Shaping a minibinder against a haloacid dehalogenase-like hydrolase

The starting design is a 90-residue minibinder that lays one strand and two helices against a haloacid dehalogenase-like hydrolase from Lentilactobacillus. All structures and binding outcomes here are computed predictions, and none comes from an assay.

Target sequence: MIETITVFDLDGTLCDDGPLSVSSETVTAIQTLKKKNILPVIATGRSHYEITTLLDQLDLHTYILANGCYIIYNDRLIQNYHFPIDKIESVIRMANHYHDDVGFFNQQGFAITGMNELTRNHVNKNHLDQVPIYPEFFRHEPVNFLNLYIKDDKEALYQSAFKAS

Starting binder: MITFTYHFNGNKLTIEFPESFAEEFIEAMKESSPFNFDDFDEEEIEELLELIEQNEEALASAEDEEELIAISLLILGAKIKLILKKREKQ

Folding the sequences together gives this model.
Amino acid sequence: MIETITVFDLDGTLCDDGPLSVSSETVTAIQTLKKKNILPVIATGRSHYEITTLLDQLDLHTYILANGCYIIYNDRLIQNYHFPIDKIESVIRMANHYHDDVGFFNQQGFAITGMNELTRNHVNKNHLDQVPIYPEFFRHEPVNFLNLYIKDDKEALYQSAFKAS
Amino acid sequence: MITFTYHFNGNKLTIEFPESFAEEFIEAMKESSPFNFDDFDEEEIEELLELIEQNEEALASAEDEEELIAISLLILGAKIKLILKKREKQ
């Protein structure tokens, strides 16, 4: 019987320095936990397509992805939260009004509404090879989370605008 | 190290959660604006707290290991979302 679930965060070590990688020491540590009936779980903001190789290397079958939106236990789907379409439309209308861009993300891929400095930085920092510009992504694909590409000083503007609507 | 302990049919289930997890998780997601959905609606924070409470109650009714772990993962997922929302308000 499992008595302990140990959660590992990937992004503190691998996020900014290159492709995701794991040391042999980390592989050994995780396999040792499994032998002690401790369930190792990865939790990350990343989507499944970004970490498939890492999951295979670690032989992990339980994970919490997309900041809690997508949860797998022993290869079985526990949760797959979809951002409501009406709220997506509200964000897009506001972003269009303020000339900002939005990213749509699910477990199979992503798209953005346009390329700007912040979207380019996000793509480069996360080593994303292809950047589909497809503003209508959310009408054809489920969306686990959105990213609003704005600087910190613009957050109050969006907060006020949503409260007024 | 943050540890969550659940008791189930005379057994103990412990979830270990590194204390730095929330800080590093938030930093990794800061490249652009985080989910503004949280910033628009105080109701979502209340919904997450209620979801956590409901699943913690359901944990006492778990009949096998699979159910216990699945409910624990749902609680953890909701706590991760809540931690991210609280960090954005600082």
């Amino acid at each position: 019987m499992i008595e302990t679930i140990t959660v590992f965060d990937l992004d503190g070590t691998l996020c900014d320095d290159g492709p995701l990688s794991v040391s042999s020491e980390t592989v050994t540590a995780i396999q040792t936990l499994k032998k002690k009936n401790i369930l190792p779980v990865i939790a990350t903001g990343r989507s499944h397509y970004e970490i498939t190789t890492l999951l295979d290397q670690l032989d992990l079958h339980t994970y919490i992805l997309a900041n809690g939106c997508y949860i797998i236990y022993n290869d079985r789907l526990i949760q797959n939260y979809h951002f409501p379409i009406d709220k997506i439309e509200s964000v897009i209308r506001m972003a269009n009004h303020y000339h900002d861009d939005v990213g749509f993300f699910n477990q199979q891929g992503f798209a953005i509404t346009g390329m700007n400095e912040l979207t380019r930085n996000h793509v480069n920092k996360n080593h994303l090879d292809q950047v589909p510009i497809y503003p209508e992504f959310f009408r054809h694909e489920p969306v686990n989370f959105l990213n609003l590409y704005i600087k910190d000083d613009k957050e109050a503007l969006y907060q006020s605008a949503f409260k007024a609507s | 190290m943050i540890t969550f302990t659940y008791h189930f049919n005379g057994n103990k289930l412990t979830i270990e959660f590194p204390e730095s997890f929330a800080e590093e998780f938030i930093e990794a997601m800061k490249e652009s604006s985080p989910f503004n959905f949280d910033d628009f609606d105080e109701e979502e924070i209340e919904e997450l707290l209620e979801l956590i409470e409901q699943n913690e109650e359901a944990l006492a009714s778990a009949e096998d290991e699979e159910e216990l772990i699945a409910i624990s993962l749902l609680i953890l997922g909701a706590k991760i979302k809540l931690i991210l929302k609280k960090r954005e308000k600082q």

The binder's second strand pairs with the target's first, with Thr14 and Glu16 making backbone hydrogen bonds to target Glu3, Ile5 and Val7. Its first helix sets Phe21, Glu24 and Phe25 around target Asp9. On its third helix, Leu73 rests against target Val41, Thr62, Ile71 and Tyr73, and Glu66 forms a salt bridge with target Arg76. Each round adds mutations to the parent sequence, the best design so far.

Round 1 introduces F21W, L76M and I80E, and predicted affinity worsens sharply. Binder Phe21 had covered target Val7, Phe8 and Asp9, while Leu76 and Ile80 of the third helix met target Ile64. The variant cannot be placed reliably. A charge beside a hydrophobic isoleucine or crowding by tryptophan could be responsible. The parent sequence stays.

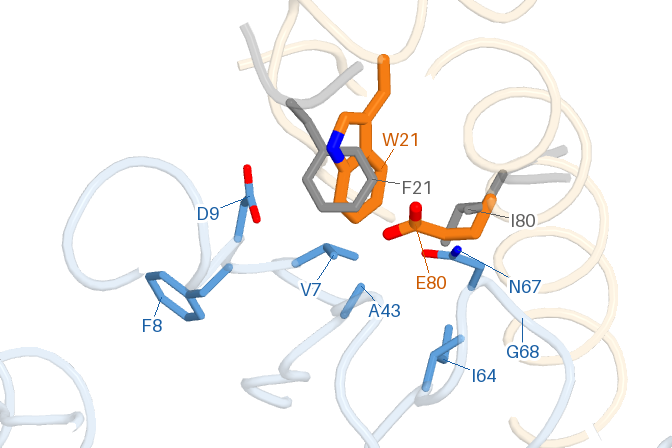
F21W and I80E overlaid on the parent pose near target Val7, Asp9 and Ile64, with old side chains gray, new ones orange and target residues blue. Each close-up shows one of several predicted models, with close polar atoms joined by dashes; only those that persist from model to model count as bonds in the text.

In round 2, E66D, L73F and L84S are predicted to hinder binding severely, and are discarded. No dependable pose emerges. All three lie on the third helix: aspartate may fall short of target Arg76, phenylalanine may overfill the site by target Val41 and Ile71, and serine offers less surface to target Asn67.

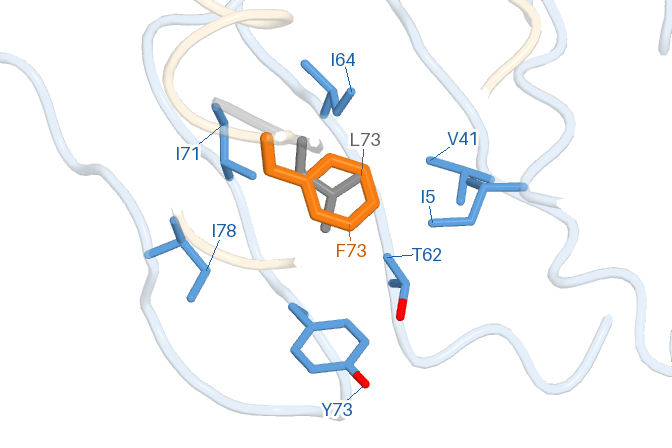
L73F among target Val41, Thr62, Ile71 and Tyr73.

After E24S, E27A and L73Y in round 3, the binder is expected to hold the target far more loosely than the parent sequence, which is retained. Its placement is uncertain. Binder Glu27 had no stable contact, and losing Glu24 should ease repulsion from target Asp9, so suspicion falls on the aromatic ring replacing Leu73.

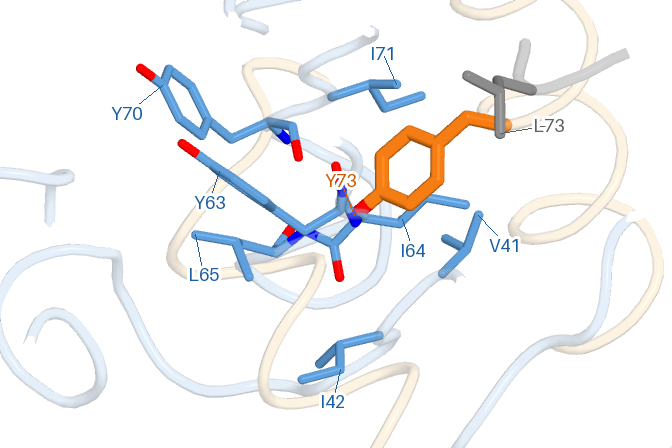
L73Y overlaid on the parent pose beside target Val41, Ile64 and Ile71.

Round 4's F40L, E65V and E66R render the binder much less potent in the prediction, and are dropped. Binder Phe40 had touched target Gln159, and binder Glu65 had hydrogen-bonded to the backbone of target Ile2. There is no trustworthy pose to inspect, but valine's side chain cannot make that bond, and arginine at 66 would face another positive charge, target Arg76.

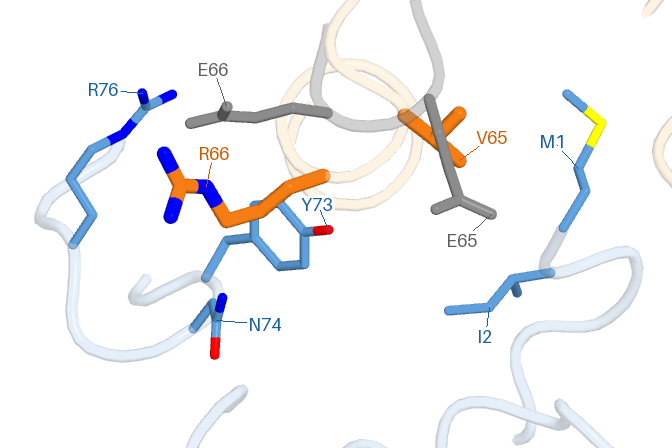
E65V and E66R overlaid on the parent pose near target Met1, Ile2 and Arg76.

Round 5 tries M29Q, P34G and K81R, and modelled binding rises. On the third helix, Arg81 keeps lysine's contact with target Gly68 and adds target Tyr81, whose ring suits a flat guanidinium group. Binder Gln29 only brushes target Gly45 and Asn67, where methionine packed, and loop position 34 touches the target lightly before and after. The arginine is a plausible contributor, and all three mutations carry forward.

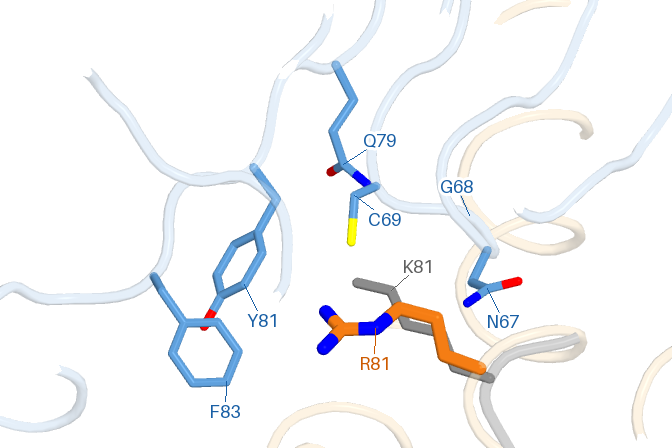
K81R beside target Gly68 and Tyr81.

Round 6 brings E16K, Q54S and E88L, and predicted affinity is maintained. Binder Lys16 preserves the bonds to target Ile5 and Val7 despite the reversed charge, as expected for pairing through the backbone. Position 54 remains off the interface, and Leu88 removes a like-charge approach to target Glu155 without evident benefit. The parent sequence stands.

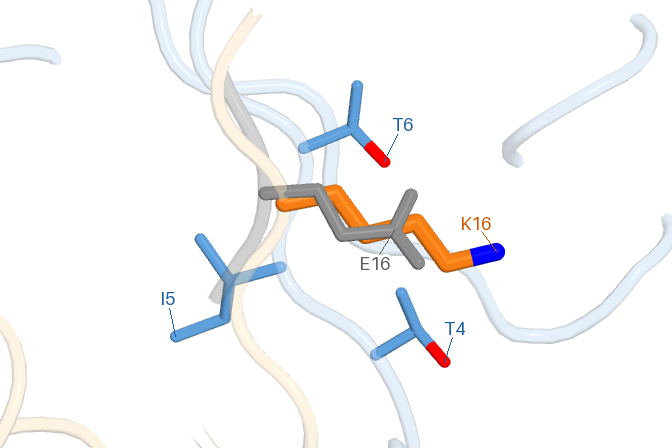
E16K alongside target Thr4, Ile5 and Thr6.

In round 7, L13Q, E16M and Q29H hinder computed binding and are set aside. Binder Leu13 had lain along target Ile2 through Ile5, whereas glutamine only grazes target Glu3. Binder Met16 loses the strand pairing, His29 finds no lasting partner, and Phe17 leaves target Val7. The strand seems to loosen, perhaps because a polar residue replaces its hydrophobic anchor at 13.

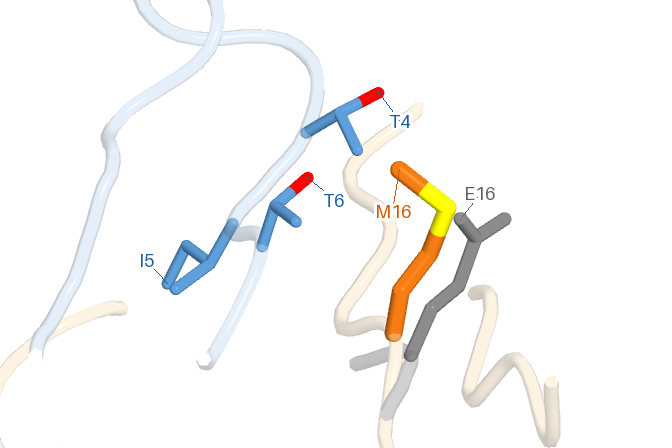
E16M with target Thr4, Ile5 and Thr6.

After F17Y, E24D and F25L in round 8, the binder is predicted to grip more tightly, and becomes the parent sequence. Binder Asp24 packs against target Asp9, where glutamate brought mainly a nearby like charge. However, Tyr17 makes lighter contact with target Val7, and Leu25 gives up packing on target Thr44 and Asn67. The shorter acid may fit better, but the contacts do not fully explain the gain.

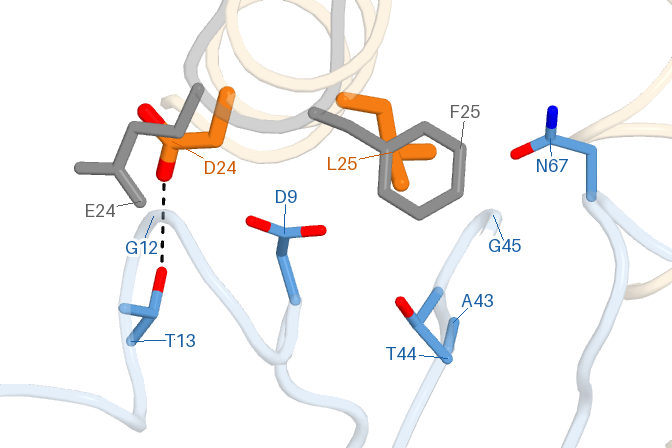
F25L and E24D near target Asp9, Ala43, Thr44 and Asn67.

Round 9's L25Y, L73R and E88L make for a far weaker predicted binder, with no reliable pose, and are not kept. Binder Leu25 had only skimmed target Asp9 and Ala43, and Glu88 had no regular partner. The likeliest cost is arginine at 73, which would bury a long, charged side chain among target Val41, Ile71 and Tyr73.

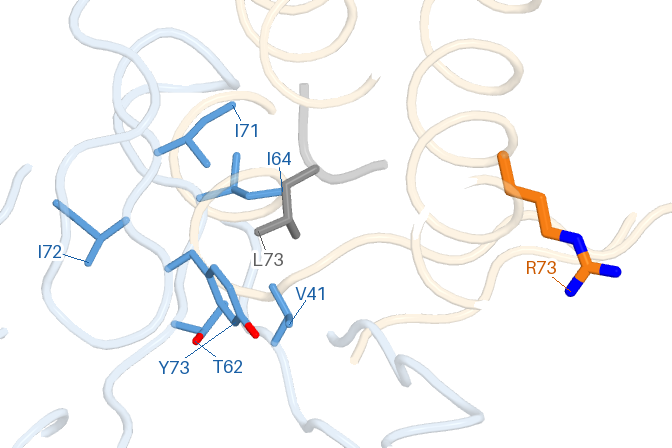
L73R overlaid on the parent pose among target Val41, Thr62, Ile71 and Tyr73.

Round 10 tries I15A, D24E and E65D, and modelled binding drops. Binder Ala15 still meets target Ile5, though with a smaller side chain, and Glu24 brings its charge close to target Asp9. Binder Asp65 keeps target Met1 but loses the hydrogen bond to target Ile2, probably for lack of reach. Contacts gained elsewhere do not compensate, so the parent sequence stays.

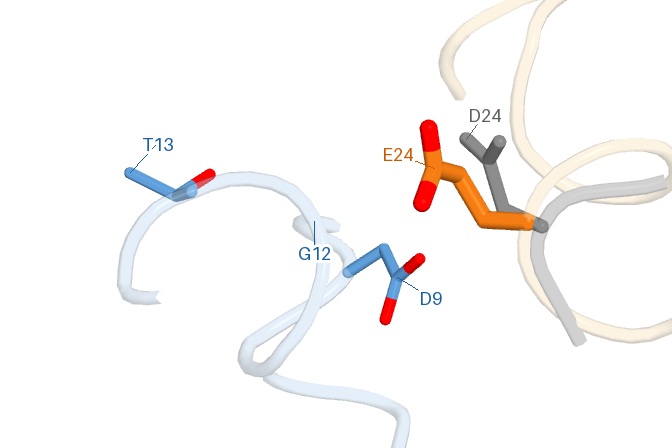
D24E beside target Asp9, Gly12 and Thr13.

Round 11 introduces E16R, S32T and E66K, and predicted affinity worsens. Binder Arg16 retains the strand pairing but loses packing on target Thr6, while Thr32 gains a backbone hydrogen bond to target His122. Binder Lys66 turns the salt bridge with target Arg76 into a meeting of positive charges, the most plausible cause. None is adopted.

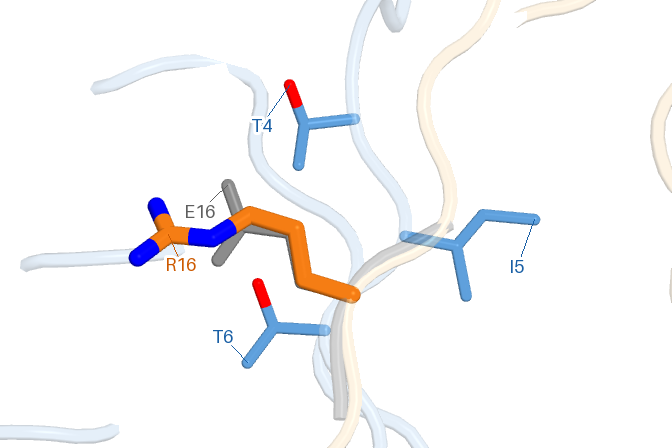
E16R alongside target Thr4, Ile5 and Thr6.

In round 12, I15W, N36V and E88Y are computed to be binding-neutral. Binder Trp15 extends its packing from target Ile5 to include target Val7, while Val36 and Tyr88 only graze target Asn147 and Glu155, respectively. Position 15 appears to have room for bulk, but added contact need not improve a design. The parent sequence is unchanged.

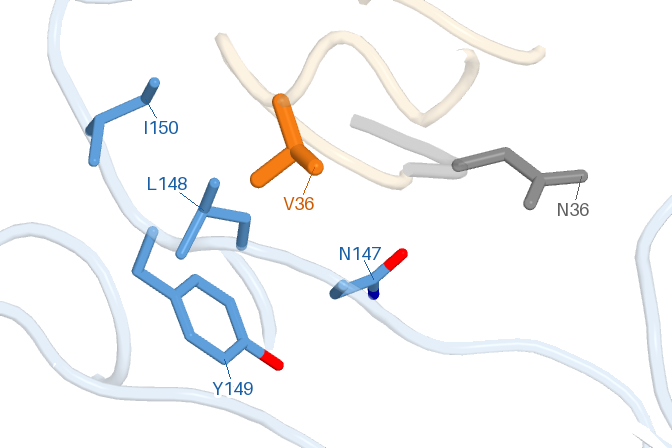
N36V near target Asn147 and Leu148, with the parent binder overlaid on the new pose.

After I15V, P18A and F37A in round 13, the binder is expected to hold on more tightly, and all three are kept. Binder Val15 still meets target Ile5, and Ala18 sheds proline's faint contacts. In the loop, Phe37 had rested on target Val91 and Phe162. Alanine keeps the former, packs on target Leu146 and forms a backbone hydrogen bond with it. Removing the ring may let the two backbones approach, although no variant tests this alone.

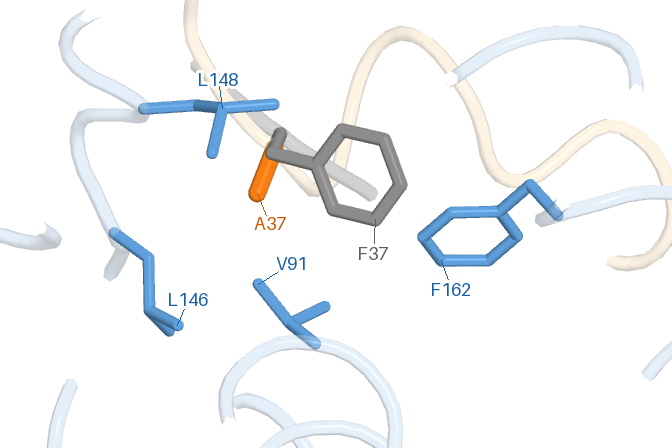
F37A among target Val91, Leu146 and Phe162.

Round 14's L13H, F35Q and A37I render the binder far less potent in the calculation, and are rejected. Binder His13 hydrogen-bonds to target Ile2 but gives up packing on target Ile2, Thr4 and Ile5. In the loop, Gln35 adds hydrogen bonds to target Asp152 and Glu155, Ile37 adds contacts with target Phe83 and Phe162, and both keep their backbone pairing. The new polar bonds, which compete with water, may not repay the hydrophobic burial lost with Leu13 and Phe35.

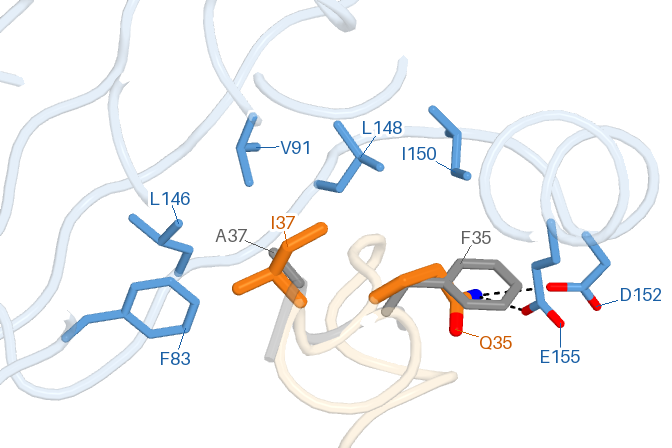
F35Q and A37I near target Val91, Leu146, Leu148, Asp152 and Glu155.

Round 15 tries E42D, L76I and I80V, and modelled binding holds steady. Binder Asp42 loses the salt bridge to target Lys163, Ile76 still covers target Val7 and Ile64, and Val80 keeps target Asn67 but leaves target Ile64. These losses may be minor, or offset by a new hydrogen bond from binder Asp24 to target Thr13. The parent sequence remains.

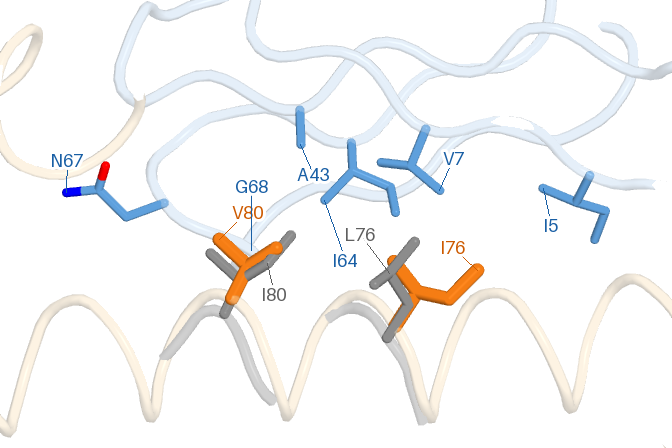
I80V and L76I beside target Val7, Ile64 and Asn67.

Round 16 brings E16R, F21M and E66G, and predicted affinity declines. Binder Arg16 keeps its backbone bonds but loses glutamate's hydrogen bond to target Thr6. Binder Met21 only skims target Val7, Asp9 and Ala43, which phenylalanine covered, and Gly66 has no side chain to pair with target Arg76. Any of these losses could contribute, and the mutations are dropped.

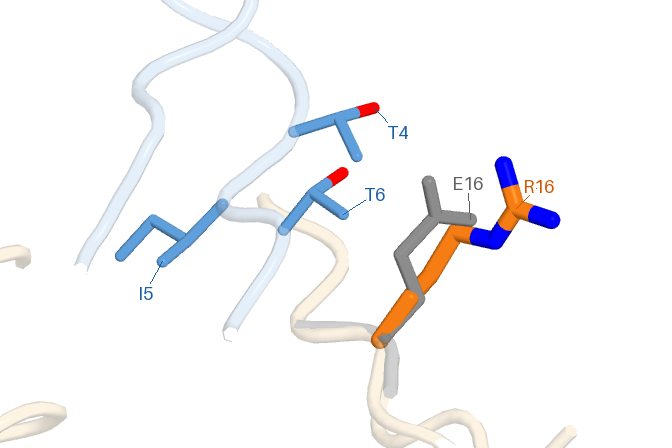
E16R with target Thr4, Ile5 and Thr6.

In round 17, L13I, D24N and S33A are neutral for predicted binding. Binder Asn24 replaces a like-charge approach to target Asp9 with hydrogen bonds to target Asp9 and Thr13. Meanwhile, Ile13 packs only on target Ile5, and Ala33 loses serine's hydrogen bond to target Asn147. Gains and losses may cancel, and the parent sequence stands.

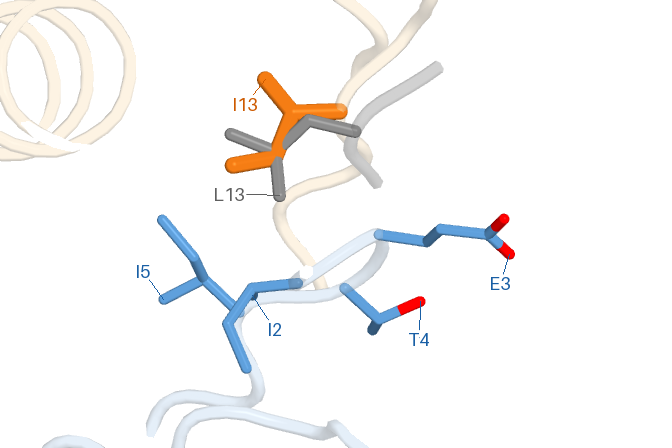
L13I along target Ile2, Glu3, Thr4 and Ile5.

After F21L, S33G and E42D in round 18, the binder is predicted to hold on about as tightly as the parent sequence, which is retained. Binder Leu21 keeps target Asp9 but leaves target Val7 and Ala43. Binder Gly33 and Asp42 lose the links to target Asn147 and Lys163, while Leu25 gains target Thr44. The contacts do not show why these losses cost so little.

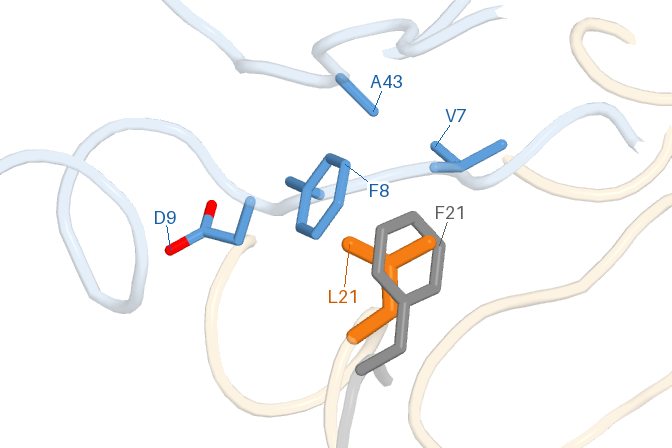
F21L near target Val7, Phe8, Asp9 and Ala43.

The best design is that of round 13, which also carries the mutations of rounds 5 and 8. It is predicted to bind far better than the starting design, with a confidently modelled interface.

Final binder: MITFTYHFNGNKLTVEYAESFAEDLIEAQKESSGFNADDFDEEEIEELLELIEQNEEALASAEDEEELIAISLLILGAKIRLILKKREKQ

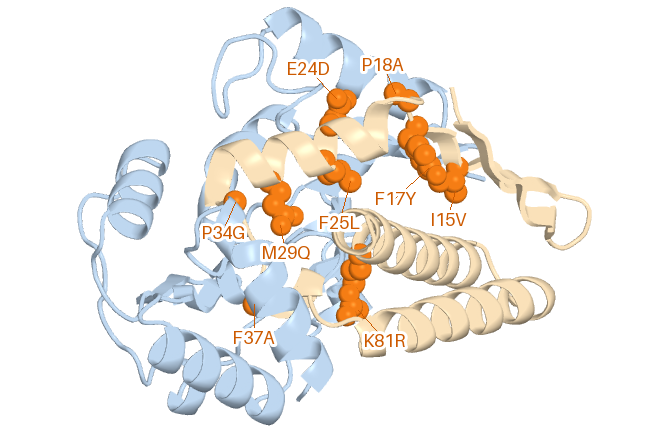
The final complex, with the target pale blue, the binder pale orange and side chains that differ from the start as orange spheres.

The predictions favor a binder that pairs backbones with this target in two places: positions 14 and 16 against target Glu3, Ile5 and Val7, and loop positions 35 and 37 against target Leu148 and Leu146. They favor leucine or isoleucine at 13, and a loop combining a small Ala37 with Phe35 and Phe40, the latter lying against target Tyr158 and Phe162. On the third helix, the preferred set is Leu73 against target Val41 and Ile71, aliphatic residues at 76 and 80, Glu65 reaching the backbone of target Ile2, Glu66 opposite target Arg76, and Arg81 beside target Tyr81. Near target Asp9, the binder accommodates phenylalanine or leucine at 21 and aspartate or asparagine at 24.

The predictions disfavor aromatic or charged residues at binder position 73, polar residues at 13, and replacement of either Glu65 or Glu66, while positions 33 and 42 are more forgiving. Because the mutations always came in groups, each of these preferences is an inference from the pattern across rounds.